Biochemist: Which surface of this Mycena terpenoid synthase does the binder cover? Here are the starting sequences.

Target: MSTSPEYVTCIQRLLTEIGYRHESFPPYDVDYWGPFHVWMLNTLGPTSSWTEKQLAELEHSAGGVIERSYPHASTQVKLLFAKLTAIAILIDDSIEDEVVYEQIVQFSQRLYRGEAQQTGMLALYHATIQLRHRRPVYSRRPRIKTYRSQDTSKPFQISHSTSRS

Minibinder, 71 residues: MTEEEKKKLKKRLRKALFRPFFSKQFAAMYRFGQKNKDLDDDAVDKLLDLFIKLFVEFNDDMQKVDEAFDR

Predicted complex (target, then binder):
Amino acid sequence: MSTSPEYVTCIQRLLTEIGYRHESFPPYDVDYWGPFHVWMLNTLGPTSSWTEKQLAELEHSAGGVIERSYPHASTQVKLLFAKLTAIAILIDDSIEDEVVYEQIVQFSQRLYRGEAQQTGMLALYHATIQLRHRRPVYSRRPRIKTYRSQDTSKPFQISHSTSRS
Amino acid sequence: MTEEEKKKLKKRLRKALFRPFFSKQFAAMYRFGQKNKDLDDDAVDKLLDLFIKLFVEFNDDMQKVDEAFDR
């Protein structure tokens, strides 16, 4: 991984593509950045192999983008989306790992069935969505197509096993 | 195409699919925020529903790539 992570470039390109413009830098909000820092350190960090430096850069990038994009949103709403943004960036970093990829493919199915995710970062994304959503997600999308093999002793990691050459 | 070449191409395509997914989530947040500056509880629920929908579409796209390589 480079010292200038691809996700920084991705975010900068995205802001350009959507025509993002901010008017002024918001005042430092300790009630936002404090809890976000603690969550990064104690909750997200242990799910990854990223260094302290990489996690600090991720914290600044995800936290900053959300703060600038939603200056009028409540602290709790900004925290929610900062967490989701940070996790999504970790998912992007992990998608080339074949084991993690297989678990990502099953994310929506497990979410709608109320089943446990098998990667710490996916479990965190799942939990973050469910804790803030006012109704259980699995009651809202009952018809997600199943991709599991006939061997149900393992999670849906092998949703396309019969088509591997 | 060798199995090694197949693997490399597959990984590149998987990475390329994430970019549209991430972009759509951010664009949705930004456009929705332009219309709903406070992002009240109802708006947050709608955004989370949209995030879930986009993840479903992303999962479907990933499976299409895998199927294309397994023919």

Structural biologist: A mostly helical face, where hydrophobic residues such as the target's Phe81, Ile104 and Phe107 are bordered by charged ones, including Asp92, Glu98 and Arg134. The binder covers it with two helices and a connecting loop. All structures and effects here are computed predictions, with no experimental test behind them.

Biochemist: Take each binder mutation against the best design so far. In the second helix, Phe55 packs against the target's Ile104, Phe107 and Tyr125. What does p.Phe55Glu do?

Structural biologist: Predicted affinity decreases sharply, and the binder has no reliable pose. Burying a charge among hydrophobic side chains is probably too costly.

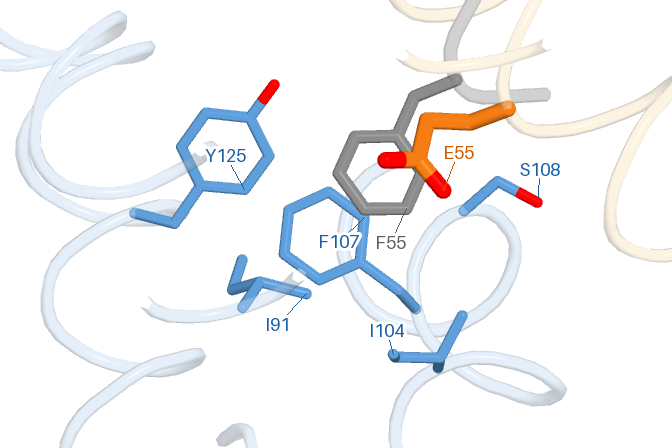
The p.Phe55Glu site with target Ile104, Phe107 and Tyr125, showing the old side chain in gray, the new in orange and target residues in blue. In every panel, a dashed line is a polar contact in that particular model; the description keeps to bonds found in a majority of the models.

Biochemist: And p.Phe18Met, where the first helix meets the target's Ala88, Ile91 and Asp92?

Structural biologist: Computed binding is about the same. Methionine loses Ala88 but keeps the other two, so a flexible hydrophobic chain seems adequate here. Phe18 stays.

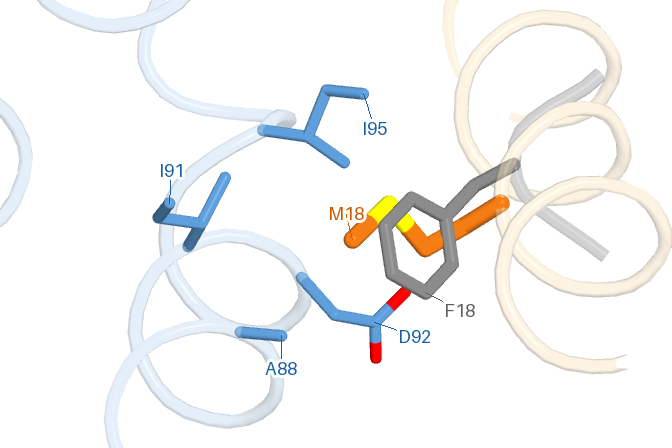
The p.Phe18Met site with target Ala88, Ile91 and Asp92.

Biochemist: Lys37, in the loop, rests against the target's His72. What about p.Lys37Pro?

Structural biologist: Predicted affinity hardly moves. Proline makes no lasting target contact, suggesting that the lysine's contact contributes little.

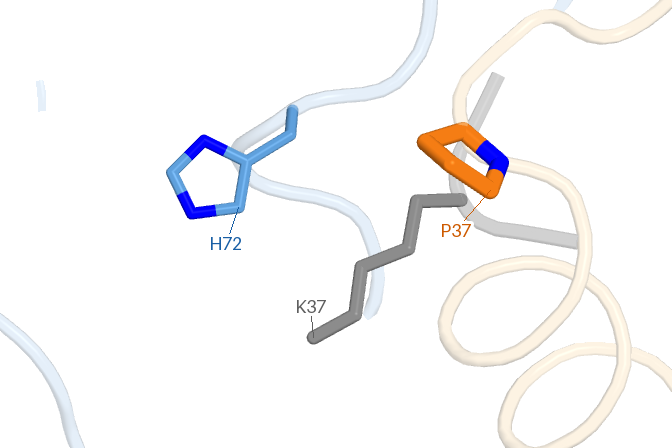
The p.Lys37Pro site with target His72.

Biochemist: Back at the ring touching the target's Ile104, Phe107 and Tyr125, how does p.Phe55Met fare?

Structural biologist: It is predicted to weaken binding greatly. Methionine reaches Phe107 and Tyr125 but misses Ile104. Given the glutamate result too, this site probably needs the ring's bulk and shape as well as its hydrophobicity.

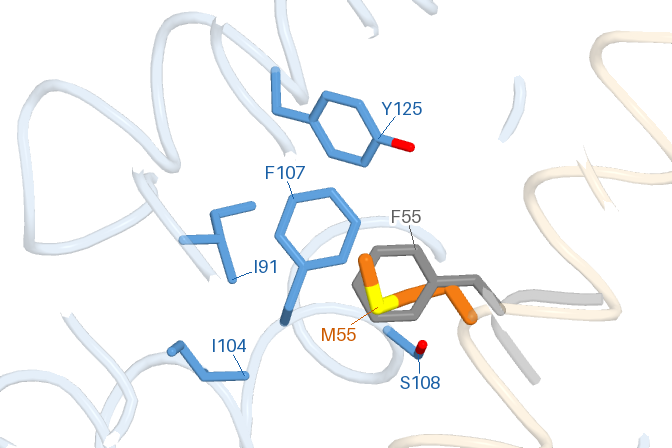
The p.Phe55Met site with target Ile104, Phe107 and Tyr125.

Biochemist: Asp42 forms a salt bridge with the target's Arg134. What happens with p.Asp42Glu?

Structural biologist: Computed binding holds level. The longer acid makes no persistent target contact, so that bridge looks dispensable, perhaps because the binder's Asp45 also pairs with Arg134.

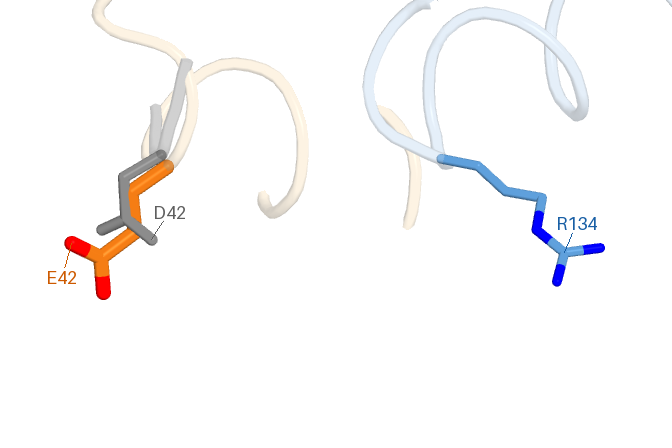
The p.Asp42Glu site with target Arg134.

Biochemist: What about p.Phe69Pro, at a second-helix position with no stable target contact?

Structural biologist: Predicted affinity decreases. Proline makes no contact either, and elsewhere the salt bridge from Asp49 to the target's Arg140 disappears. Proline lacks a backbone amide hydrogen and may distort the helix.

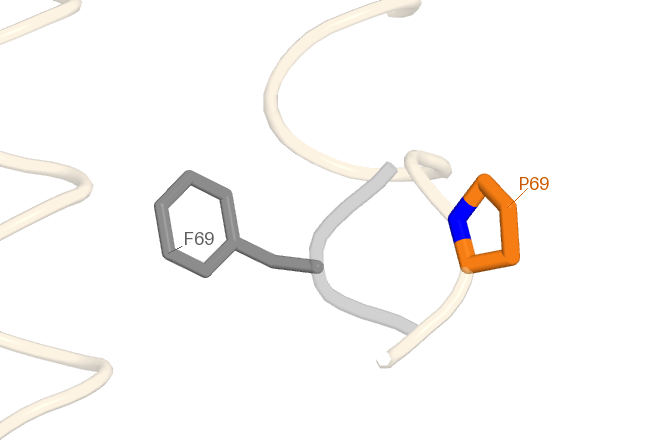
The p.Phe69Pro site, with the old binder laid onto the new pose and no target residue close enough to draw.

Biochemist: Its neighbor Asp70 also lacks a regular partner on the target. And p.Asp70Ile?

Structural biologist: There is no real change in computed binding. Isoleucine finds no partner either, so its hydrophobic surface apparently goes unused.

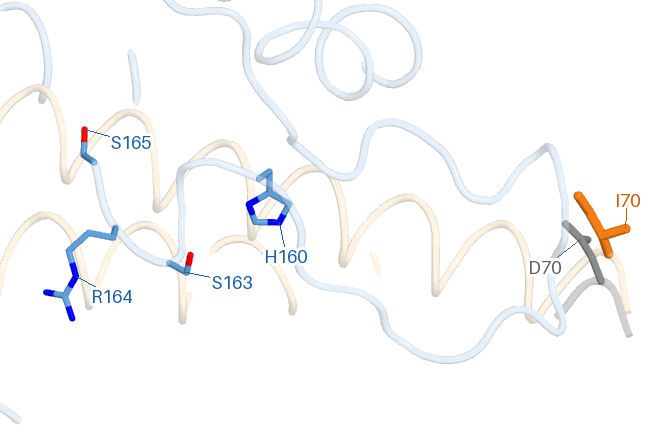
The p.Asp70Ile site with target His160, Ser163, Arg164 and Ser165.

Biochemist: In the first helix, Arg19 makes no sustained target contact. What does p.Arg19Leu do?

Structural biologist: Predicted affinity increases, making this the best design so far. Leucine packs against the target's Glu6 and Cys10. A compact nonpolar side chain probably settles against that helix more readily than a long, charged one.

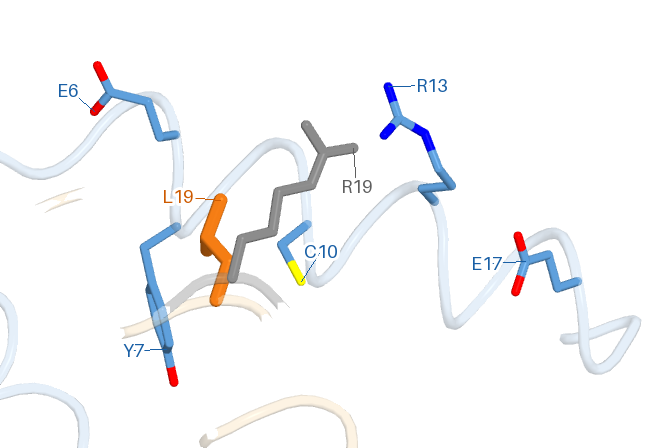
The p.Arg19Leu site with target Glu6, Tyr7 and Cys10.

Biochemist: With Leu19 carried forward, consider p.Asn59Gln. Asn59 touches the target's Val105 and hydrogen-bonds to Ser108 and the backbone of Ile104.

Structural biologist: Computed binding goes down. Glutamine still bonds to Ser108, but trades the Ile104 backbone for that of Val105, while the binder's Val56 loses its bond to Ser108. The extra methylene probably puts the amide out of register.

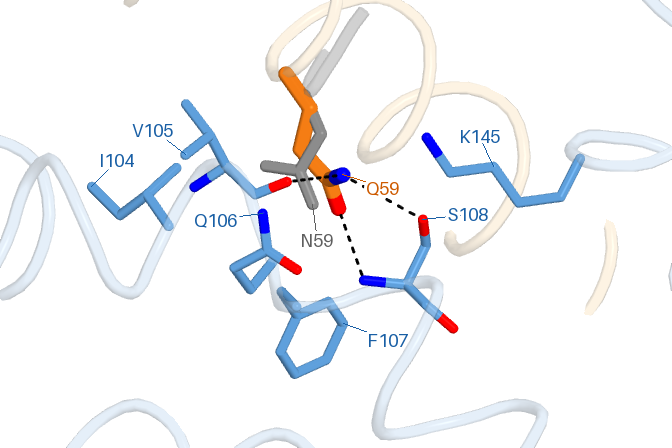
The p.Asn59Gln site with target Ile104, Val105 and Ser108.

Biochemist: Val56 has that backbone bond to Ser108 and touches the target's Tyr112. How about p.Val56Ile?

Structural biologist: That is predicted to weaken binding. The bond survives, but the Tyr112 contact goes, and Phe55 slips off the target's Ile91. Isoleucine's larger branched shape may disturb the local fit.

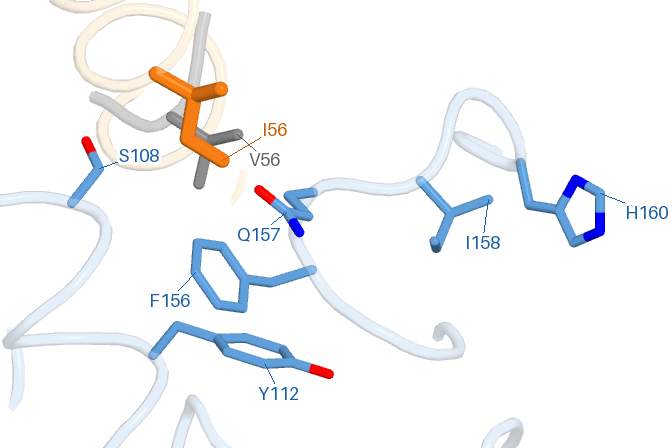
The p.Val56Ile site with target Ser108 and Tyr112.

Biochemist: And p.Phe32Arg, at a first-helix position without consistent target contact?

Structural biologist: Predicted affinity decreases. Arginine gains no partner, so direct contacts offer no explanation. The ring might support the binder's own packing.

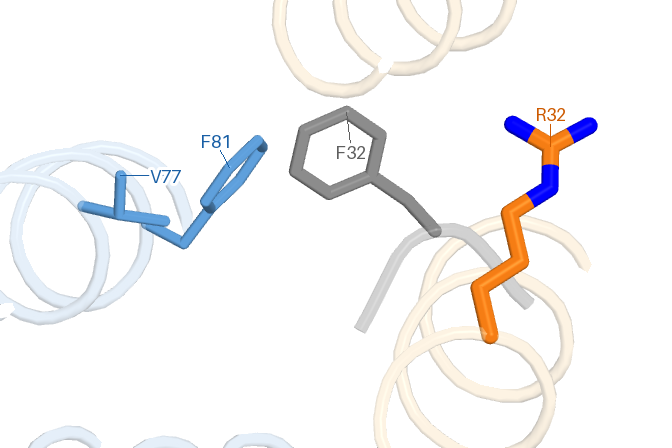
The p.Phe32Arg site with target Val77 and Phe81.

Biochemist: Phe26 leans on the target's Leu14. What comes of p.Phe26Met?

Structural biologist: Computed binding goes up, and this becomes the best design so far. Methionine contacts the target's Cys10 instead, which Leu19 now leaves, and the binder's Leu39 and Val44 gain the target's Tyr70 and Val77, respectively. A flexible side chain may let the surrounding interface seat better.

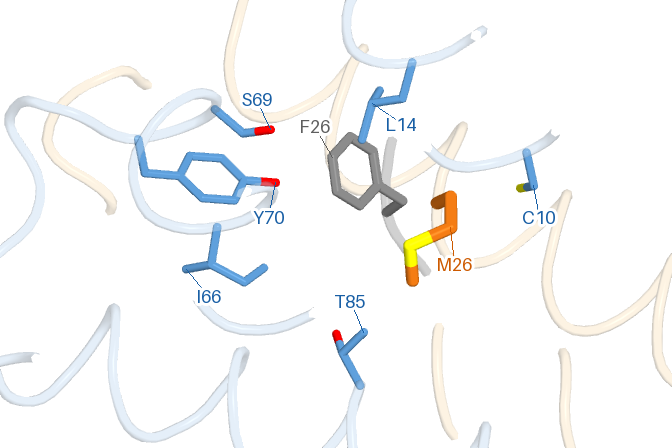
The p.Phe26Met site with target Cys10, Leu14 and Tyr70.

Biochemist: With Leu19 and Met26 both in place, Val56 packs against the target's Ser108. What about p.Val56Ala?

Structural biologist: Predicted affinity is essentially unchanged. Alanine makes a backbone hydrogen bond to Ser108, which needs no large side chain. Valine is retained.

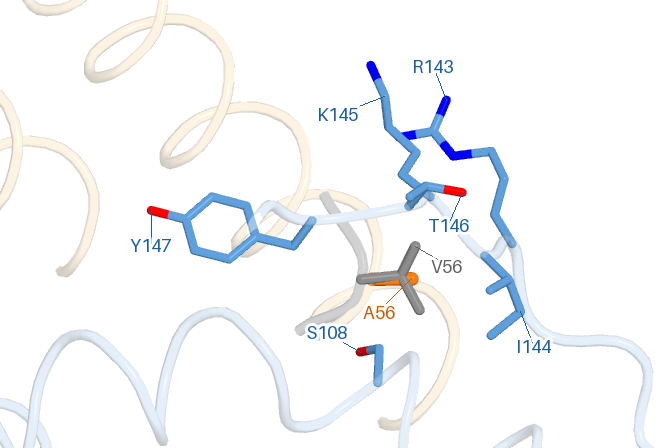
The p.Val56Ala site with target Ser108 and Tyr147.

Biochemist: Met62 lies against the target's Tyr101, Ile104 and Val105, with a backbone bond to Tyr101. How does p.Met62Arg turn out?

Structural biologist: Computed binding goes down steeply. Arginine keeps Tyr101, touches the target's Ile95 and forms a salt bridge with its Asp92, but abandons Ile104 and Val105. The ion pair apparently cannot repay the lost hydrophobic packing.

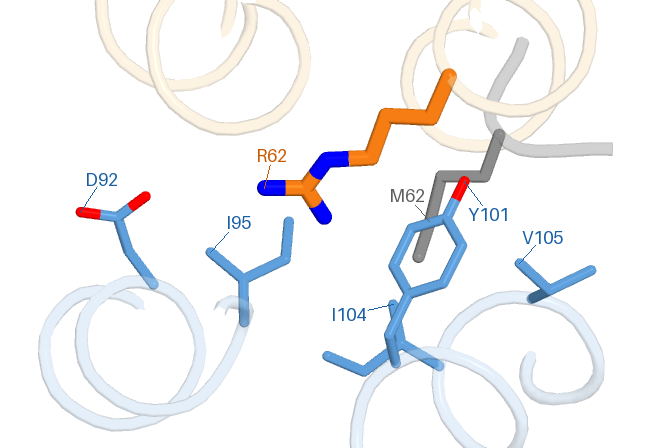
The p.Met62Arg site with target Asp92, Tyr101, Ile104 and Val105.

Biochemist: Arg14 pairs with the target's Glu98 and lies against its Tyr101. And p.Arg14Leu?

Structural biologist: A large decrease in affinity is predicted. Leucine keeps Tyr101 but cannot form the salt bridge, which likely anchors this end of the first helix. Unlike Arg19, this arginine had a steady partner.

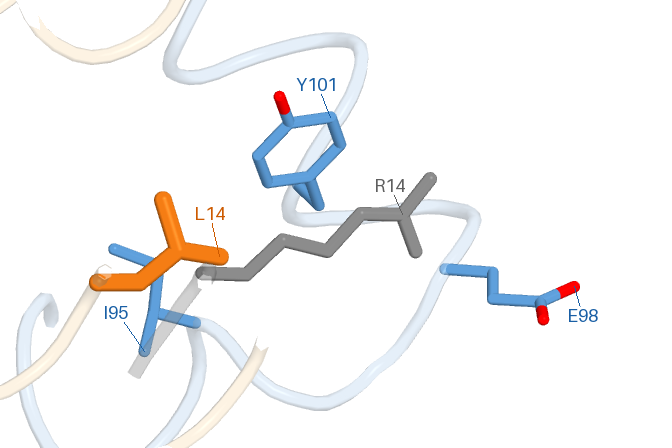
The p.Arg14Leu site with target Glu98 and Tyr101.

Biochemist: Phe21 has no enduring target contact. What does p.Phe21Tyr do?

Structural biologist: It is predicted to weaken binding substantially. Tyrosine makes no contact either, though Gln25 loses its hydrogen bond to the target's Tyr125. The cause is unclear, but the added hydroxyl might disrupt packing within the binder.

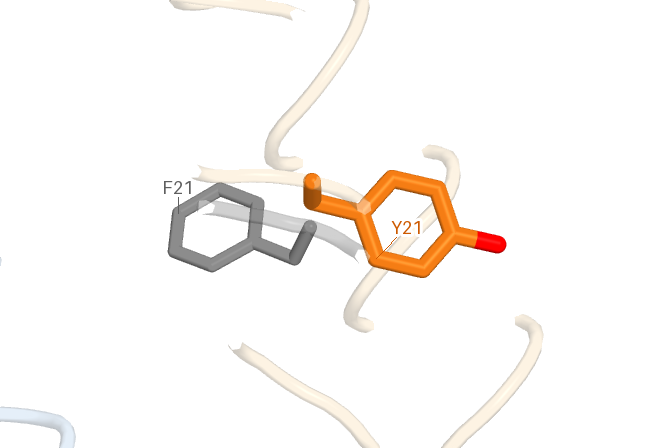
The p.Phe21Tyr site, with no target residue close enough to draw.

Biochemist: And p.Val56Met, where valine touches the target's Ser108?

Structural biologist: Computed binding stays about level. Methionine both packs against Ser108 and bonds to it through the backbone. With alanine also tolerated, size alone seems not to explain the isoleucine result, although that variant still had Phe26.

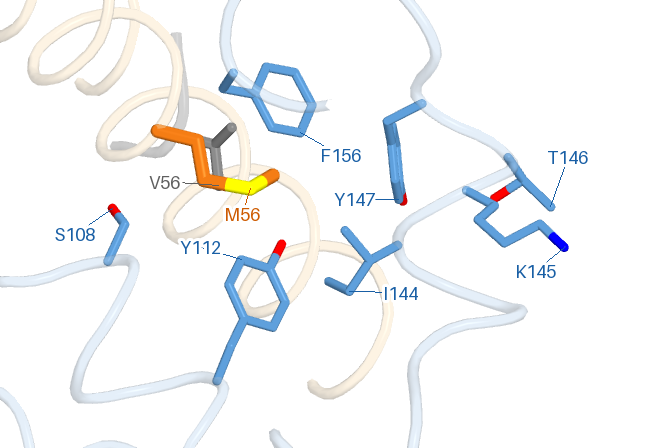
The p.Val56Met site with target Ser108 and Tyr112.

Biochemist: Which design comes out best overall?

Structural biologist: The p.Arg19Leu/p.Phe26Met variant, with a confidently modelled interface and much higher predicted affinity than the start.

Final binder: MTEEEKKKLKKRLRKALFLPFFSKQMAAMYRFGQKNKDLDDDAVDKLLDLFIKLFVEFNDDMQKVDEAFDR

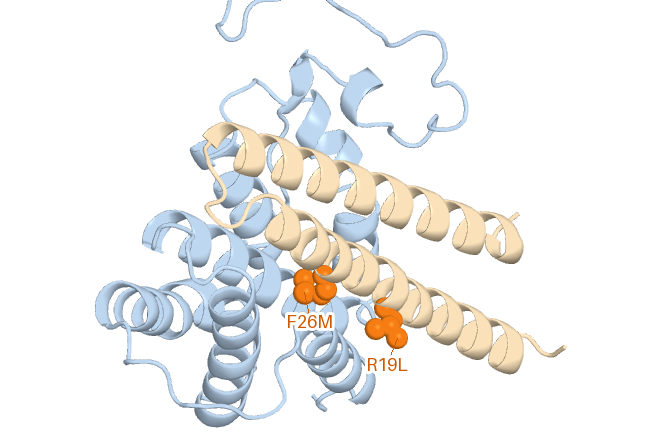
The final complex, with the target pale blue, the binder pale orange and the side chains from p.Arg19Leu/p.Phe26Met as orange spheres.

Biochemist: So what does this target want from a binder?

Structural biologist: The predictions favor an aromatic ring at binder position 55, against the target's Ile104, Phe107 and Tyr125, and a hydrophobic chain at 62, against its Ile104 and Val105. They favor arginine at 14 for the target's Glu98, and the short asparagine amide at 59 for its Ser108 and Ile104 backbone. Near the target's Glu6 and Cys10, they prefer leucine at 19 and flexible methionine at 26. The binder's Phe22, Met29, Leu48 and Ile52 add broad hydrophobic packing, though no variant probes them.

Binder positions 18, 37, 42 and 70 tolerate the substitutions tried, and 56 accepts alanine or methionine, though isoleucine is disfavored. The predictions argue against charge at 55 or 62 and against proline at 69 in the helix. They also caution against treating Phe21 and Phe32 as spare, since a residue can matter without steadily touching the target.